# Designing a minibinder for a reverse transcriptase-like protein

A phenylalanine lies amid the helices that form this site, with a lysine close by and asparagines lining its own helix. The target is a reverse transcriptase-like protein from Atribacterota, possibly just one domain of it, and the binder is a helical protein of 73 residues. Every structure and every verdict on binding here is a computer prediction, not a measurement.

Target sequence: MTEWEAYVDGSYYNHKVGYGAILIHKNKIKNELFGSVPKEFSHSRQVGGELFAVIQVVKWCQKEGIPEITINFDYWGIQKWVTGEWKTNINLTKNYAVFIRNSPIQIHWQKVKSHSGNRLNQYADELAKKGANING

Starting binder: QSLIEQLKEFAKEVYKQAKENPSEENIEKALSDLAVSRYLQEQAYEMGVISEKELKEALKYIKKYIKKVKKLQ

Predicted structure:
């Protein structure tokens, strides 16, 4: 387990897509990322939001000089499209996988059980819902 | 294979598929796919993964294919 961890999620709420991420250092929340998801990422609803959250996390890491992070994610495709274990049959996931593979940030993937009472995953989901409603 | 070569192959394939079946839905999907690619090239530049010169080449190529897809309408 790396010193830095993230929990990422996407949400489809009120016909809009949002993303949310929690950044944790040594078991303390240090930052929260959230917002609306651009239209071109929204066709896959909450899955589009979750992959967009990963993009925002690696961007944040690069800005902050953080070379390595554990990303806790819900949907298996978030990891498996990047590793190649799942075929990227649509262009959104293909572009996502290429971008993440070429990112300078080393990612350790950790699958969480979806909606199993994980409080940090629930918090990321709440941020994603908040993000979905930011512009009305 | 370089990132710019992968981008060029992707843009060509997006256009080829739209041209083969130029419905309103397929054209909208192609434009969306090119917009995703454009966004991610901009992020790669901001992260230092590609140079400014590489970004300009990528954006010029993507813009070319956006124009080609729009002509299918």
């Amino acid at each position: 387990m790396t010193e830095w961890e993230a929990y990422v999620d996407g949400s489809y709420y009120n016909h809009k897509v949002g993303y949310g991420a929690i950044l944790i250092h040594k078991n303390k929340i240090k930052n929260e990322l959230f917002g609306s998801v651009p239209k071109e990422f929204s066709h896959s609803r909450q899955v589009g939001g979750e992959l967009f959250a990963v993009i925002q996390v690696v961007k944040w890491c690069q800005k902050e000089g953080i070379p390595e992070i554990t990303i806790n994610f819900d949907y298996w495709g978030i990891q498996k499209w990047v590793t190649g274990e799942w075929k990227t049959n649509i262009n959104l996931t293909k572009n996502y996988a290429v971008f993440i593979r070429n990112s300078p940030i080393q990612i350790h993937w950790q699958k969480v059980k979806s909606h199993s009472g994980n409080r940090l995953n629930q918090y990321a989901d709440e941020l994603a819902k908040k993000g979905a409603n930011i512009n009305g | 294979q370089s990132l710019i070569e992968q981008l060029k192959e992707f843009a060509k394939e997006v256009y080829k598929q739209a041209k083969e079946n130029p419905s309103e839905e397929n054209i909208e999907k192609a434009l969306s796919d090119l917009a995703v690619s454009r966004y991610l090239q901009e992020q790669a530049y901001e992260m230092g993964v590609i140079s400014e010169k590489e970004l300009k080449e990528a954006l010029k190529y993507i813009k070319k294919y956006i124009k080609k897809v729009k002509k299918l309408q």

That phenylalanine is target F99, and the binder's second helix lies across it. Each round swaps binder residues and compares the result with the reference, the best design so far, beginning with the starting binder.

## Round 1

Q: Binder V36, in the second helix, rests against target E40, F41, L92 and N95. What does V36N do?

A: It gives a poorer predicted binder and is dropped. The asparagine hydrogen-bonds to target N95 and the E40 backbone but leaves L92, while binder L40 loses target I55. The new bonds probably do not repay the lost nonpolar contact.

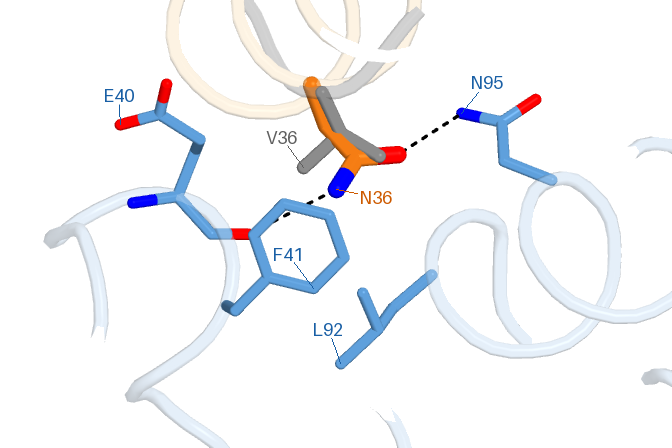
V36N beside target E40, F41, L92 and N95, with the old side chain gray, the new one orange and target residues blue. Here and below, any dashes link polar atoms that lie close in one sampled model; some don't hold up in repeat predictions, and the text doesn't count them.

## Round 2

Q: Binder D33, also in the second helix, hydrogen-bonds to target N91. How does D33A fare?

A: It scores far below the reference and is discarded. Alanine still touches N91, and its backbone bonds to target N95, but it has no side-chain acceptor. Losing the bond to N91 is a likely cost.

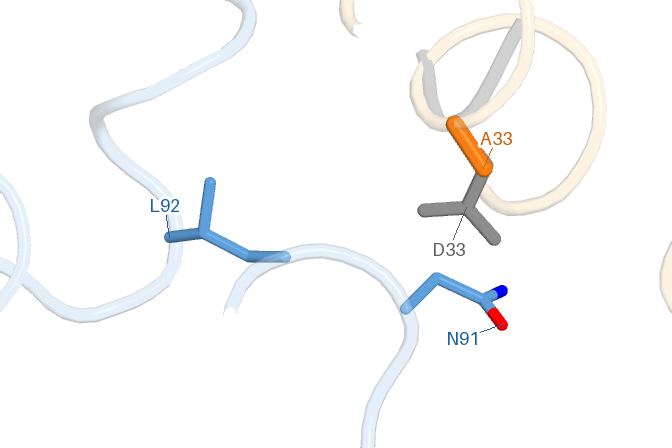
D33A with target N91 and L92.

## Round 3

Q: Binder Y39 contacts target F41 and F52 and hydrogen-bonds to Q56, while binder L40 meets target F41, I55, N95 and F99. What follows from Y39L with L40I?

A: The pair is predicted to be very damaging and is not kept. L39 lies against target P38, E40 and F41, giving up F52 and Q56, and I40 misses I55. Binder D33 also loses its side-chain bond to target N91. This nonpolar patch seems sensitive to shape, though the blame cannot be divided between the swaps.

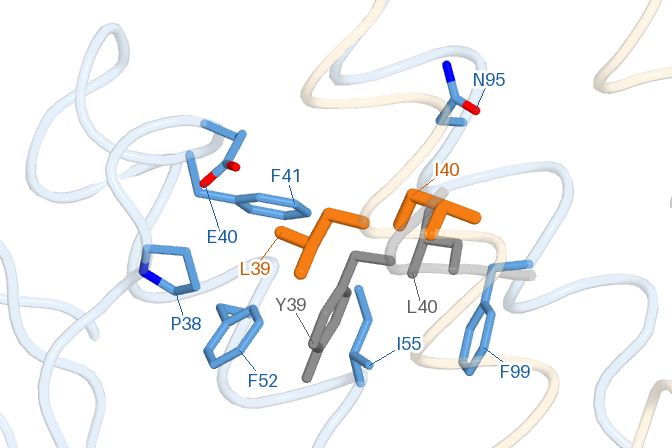
Y39L and L40I among target P38, E40, F41, F52, I55, N95 and F99.

## Round 4

Q: In the second helix, binder A35 touches target E40, and binder S37 only grazes target N95. What happens with A35F and S37L?

A: They are predicted to be tolerated, without gain, so the reference stands. F35 still meets E40, and L37 remains marginal to N95. These positions appear to have room for bulk but little nonpolar surface to cover.

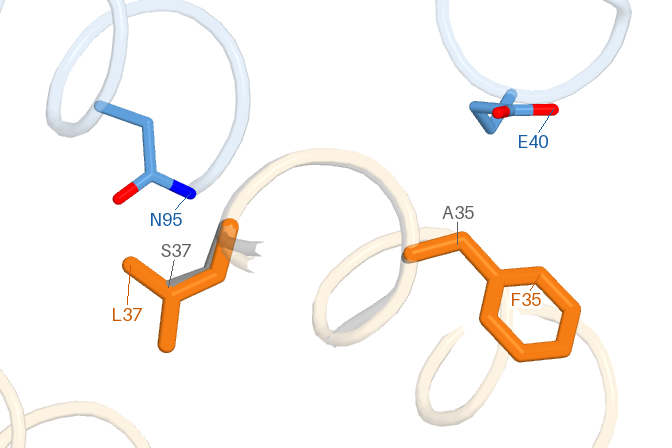
A35F and S37L near target E40 and N95.

## Round 5

Q: Binder Q6, in the first helix, just brushes target V98, and binder A35 touches target E40. What about Q6K with A35G?

A: By the model, this variant is far less likely to bind, and it is set aside. K6 settles against V98, while G35 nearly loses E40. Glycine may weaken the helix, and a charge may sit poorly beside valine, but neither swap is tested alone.

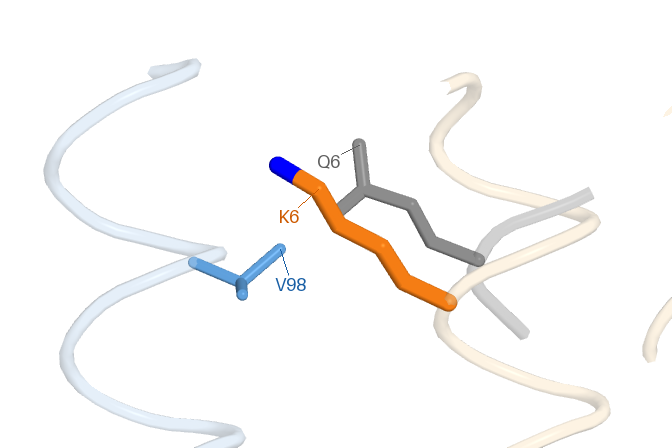
Q6K beside target V98.

## Round 6

Q: D33E lengthens the binder aspartate that hydrogen-bonds to target N91. How does it compare?

A: It is a much poorer predicted binder, so D33 stays. Glutamate keeps the bond, yet binder L40 loses target F41. With alanine also faring badly, the position seems to need both a bonding group and aspartate's short reach.

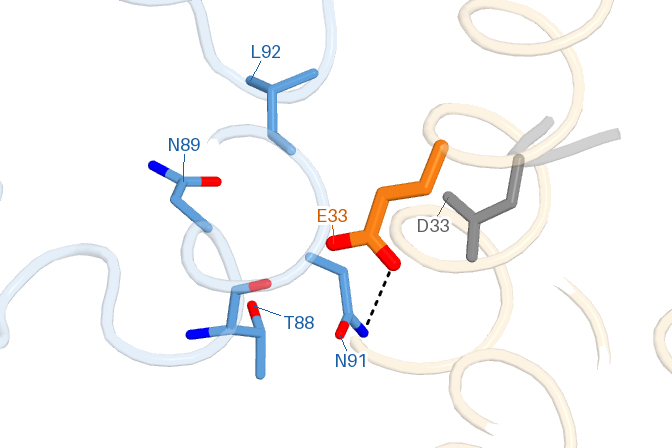
D33E with target T88, N89, N91 and L92.

## Round 7

Q: Q6N shortens the binder glutamine that lies at the fringe of target V98. What is the result?

A: The swap is predicted to destabilize the complex greatly and is rejected. N6 and binder L3 both gain contact with V98, so the contacts do not explain the drop. Asparagine's weak preference for helices may contribute.

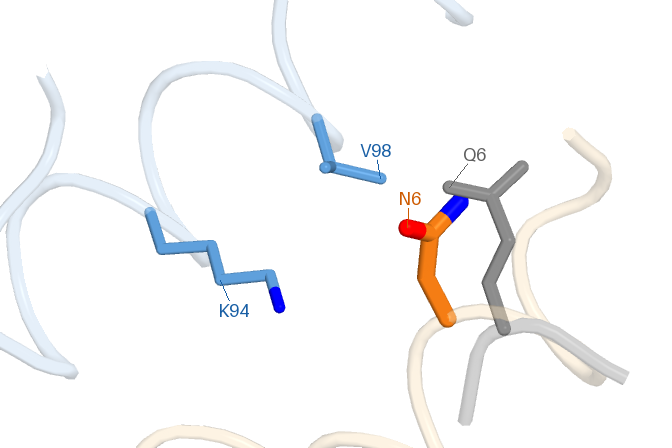
Q6N near target K94 and V98.

## Round 8

Q: Binder M47, late in the second helix, touches target V58, K59, Q62, F99 and P104, and its backbone bonds to Q62. What does M47A do?

A: It scores far below the reference and goes no further. The model cannot place this binder reliably, so its contacts are unknown. Methionine's long, flexible chain probably fills a hollow that alanine leaves empty.

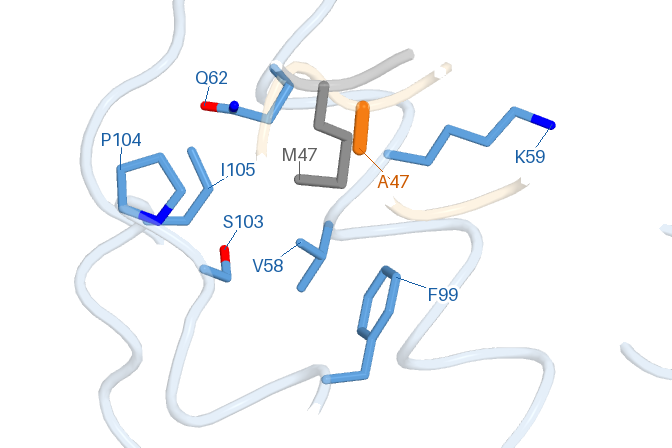
M47A among target V58, K59, Q62, F99, S103, P104 and I105.

## Round 9

Q: Binder Q43, in the second helix, hydrogen-bonds to target K59 and touches F99. Binder K53, in the third, has no lasting target contact. What comes of Q43A with K53E?

A: The pair is predicted to be advantageous and becomes the reference. A43 still touches K59 and F99, and K59 now forms a hydrogen bond with binder Y39 and a salt bridge with binder E46. The smaller residue may free the lysine for these partners. E53 makes no steady contact, but could help through overall charge, so the credit stays with the pair.

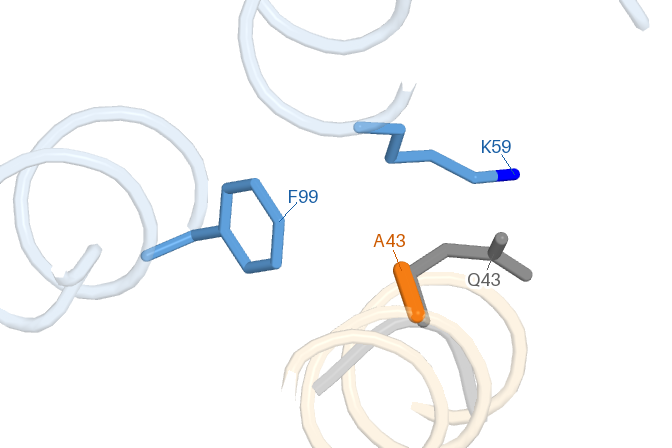
Q43A beside target K59 and F99.

## Round 10

Q: Binder K71, in the third helix, has no regular partner on the target. What is the effect of K71E?

A: It scores level with the reference and is not adopted. Glutamate finds no partner either, which probably explains why reversing this charge matters so little.

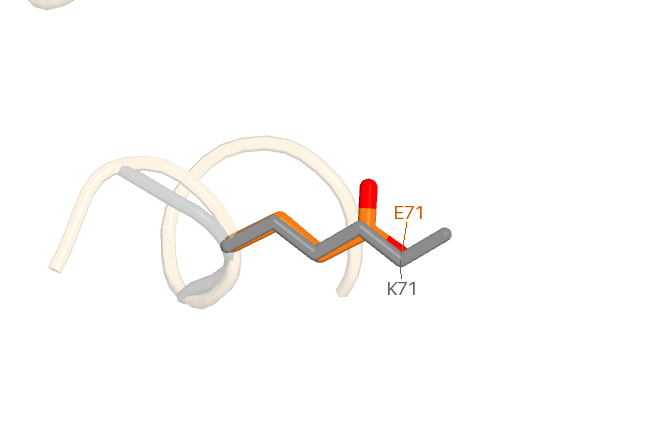
K71E, with no target residue near enough to draw.

## Round 11

Q: Binder V14, in the first helix, skims target N91, and binder E46 forms a salt bridge with target K59. How do V14R and E46Q fare together?

A: The model makes binding far less likely, and neither is kept. R14 reaches N91 but brings its positive charge near target K94. Q46 holds K59 by a hydrogen bond instead of a salt bridge, and binder S32 loses target E40. Repulsion and weakened attraction could both contribute.

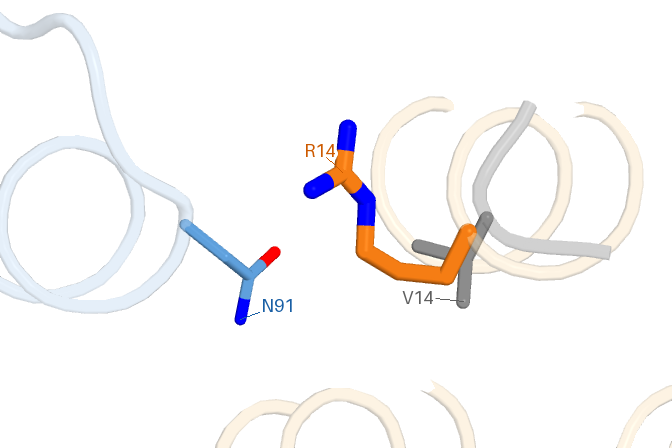
V14R beside target N91.

## Round 12

Q: V14L puts leucine in place of the binder valine at the edge of target N91. What happens?

A: This is a poorer predicted binder, so V14 remains. Leucine presses against N91, while binder S32 loses target E40 and binder V49 loses target N102. The longer reach may nudge the binder away from other contacts.

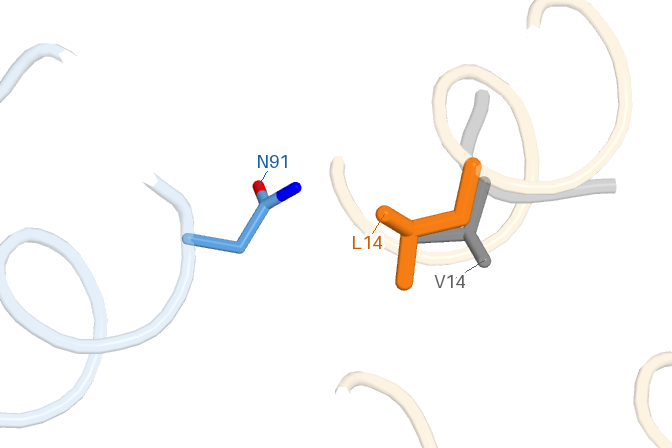
V14L beside target N91.

## Round 13

Q: Binder L3, early in the first helix, lies against target N102. How does L3M compare?

A: It scores below the reference and is dropped. Methionine keeps N102, and a few contacts appear elsewhere, which leaves the decline unexplained.

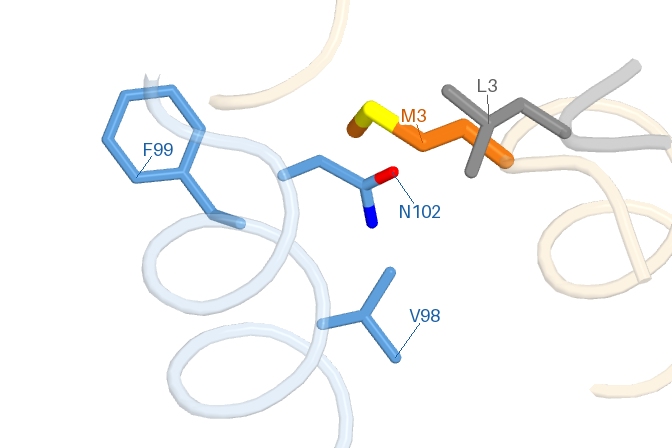
L3M with target V98, F99 and N102.

## Round 14

Q: In the current reference, binder Q6 has no consistent target contact. What does Q6F bring?

A: It is predicted to stabilize the complex and joins Q43A and K53E in the new reference. The ring lies across target K94, N95 and V98. Binder L3 gains target V98 and binder Q17 bonds to target N91, although binder M47 loses target F99. A broad nonpolar face probably covers this stretch of helix better than the polar side chains tried here.

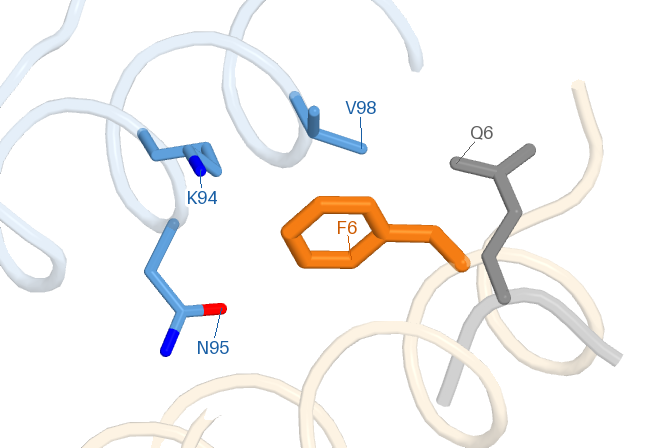
Q6F against target K94, N95 and V98.

## Round 15

Q: Binder L40 sits among target F41, I55, N95 and F99, and binder V49, in a loop, touches target P104. What follows from L40Q with V49A?

A: They make a far poorer predicted binder and are discarded. No dependable arrangement of the complex emerges. An amide in the nonpolar center is a plausible cause, but trimming V49 may also matter.

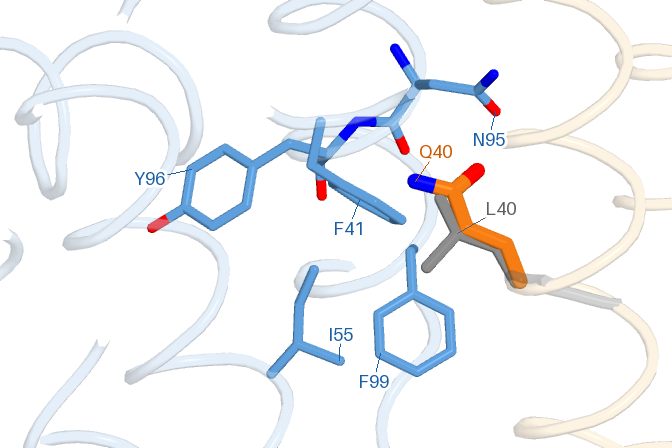
L40Q laid onto the earlier design's pose, with target F41, I55, N95, Y96 and F99.

## Round 16

Q: L40Y places an aromatic ring where the binder leucine meets target F41, I55, N95 and F99. How does it fare?

A: It is predicted to be highly damaging, and L40 stays. Tyrosine keeps those neighbors and adds target Y96, but hydrogen bonds from binder Q17 to target N91 and from binder S32 to target H43 disappear. The ring may be too large, or its hydroxyl too polar, for this pocket.

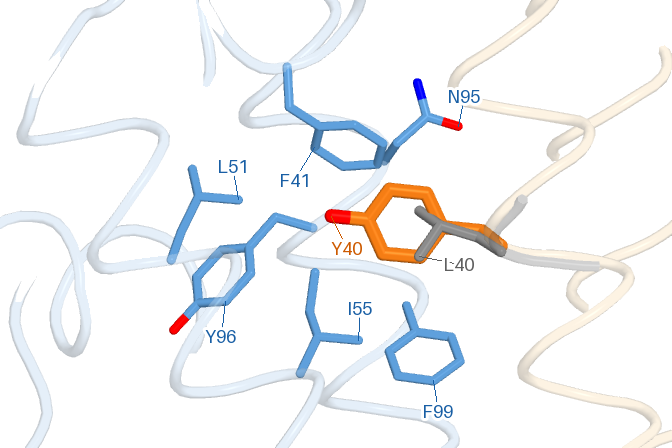
L40Y among target F41, L51, I55, N95, Y96 and F99.

## Round 17

Q: Binder A43 touches target K59 and F99, while binder M47 contacts target V58, K59, Q62 and P104. What do A43E and M47E do?

A: The variant scores far below the reference and is not retained. E43 forms a salt bridge with K59, but binder Y39 loses its bond to that lysine, and E47 keeps only Q62. Giving up methionine's nonpolar contacts would fit round 8, though a charge beside F99 may also be costly.

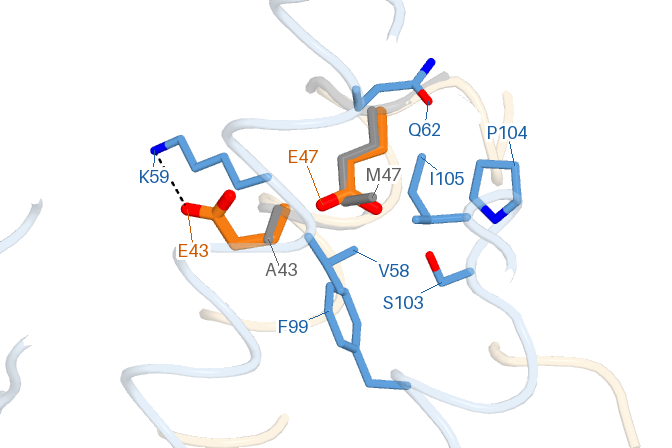
A43E and M47E with target V58, K59, Q62, F99 and P104.

## Round 18

Q: V14I adds a carbon to the binder valine that grazes target N91. What is the outcome?

A: It is predicted to be tolerated, with no clear gain, and the reference is unchanged. Isoleucine also only skims N91. Branching near the backbone, as valine does, may spare it the crowding suspected for leucine and arginine.

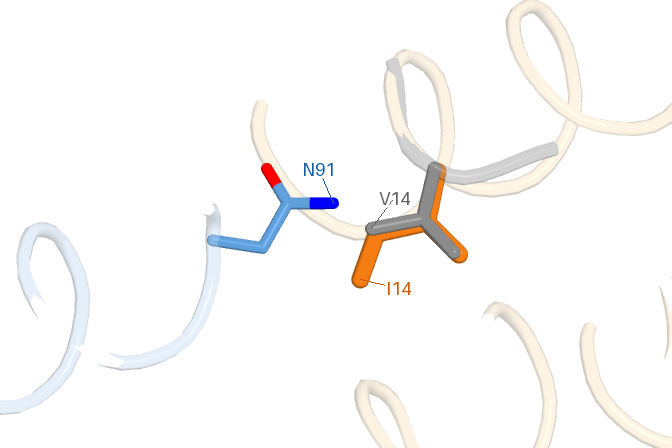
V14I near target N91.

## The resulting design

The best design is the one from round 14, carrying Q6F, Q43A and K53E. It is a far better predicted binder than the start, and the model is confident of its interface.

Final binder: QSLIEFLKEFAKEVYKQAKENPSEENIEKALSDLAVSRYLQEAAYEMGVISEEELKEALKYIKKYIKKVKKLQ

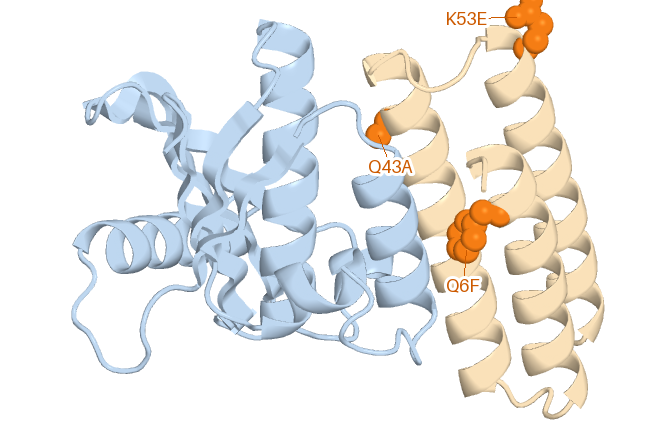
The whole final complex, with the target pale blue, the binder pale orange and side chains that differ from the start as orange spheres.

## What this target wants

The predictions favor a closely fitted nonpolar center: binder V36 against target F41 and L92, leucine at 40 among target F41, I55 and F99, and a long nonpolar residue at 47 reaching target V58 and P104. On the first helix, they favor phenylalanine at 6 over target K94, N95 and V98, leucine at 3, and valine or isoleucine at 14.

Around that center, they favor a short aspartate at 33 bonding to target N91. Target K59 appears well served by a small residue at binder 43, flanked by Y39 and E46, with Y39 also reaching target F52 and Q56. Those preferences rest on paired swaps and are less certain.

The predictions argue against polar residues in the center, tyrosine at 40, a short side chain at 47 and, tentatively, positive charge near target K94. Binder positions 35 and 37 appear to accept bulk, and 71 a reversed charge, without benefit. Several variants that add a contact still score lower, so each new contact should be weighed against what it displaces.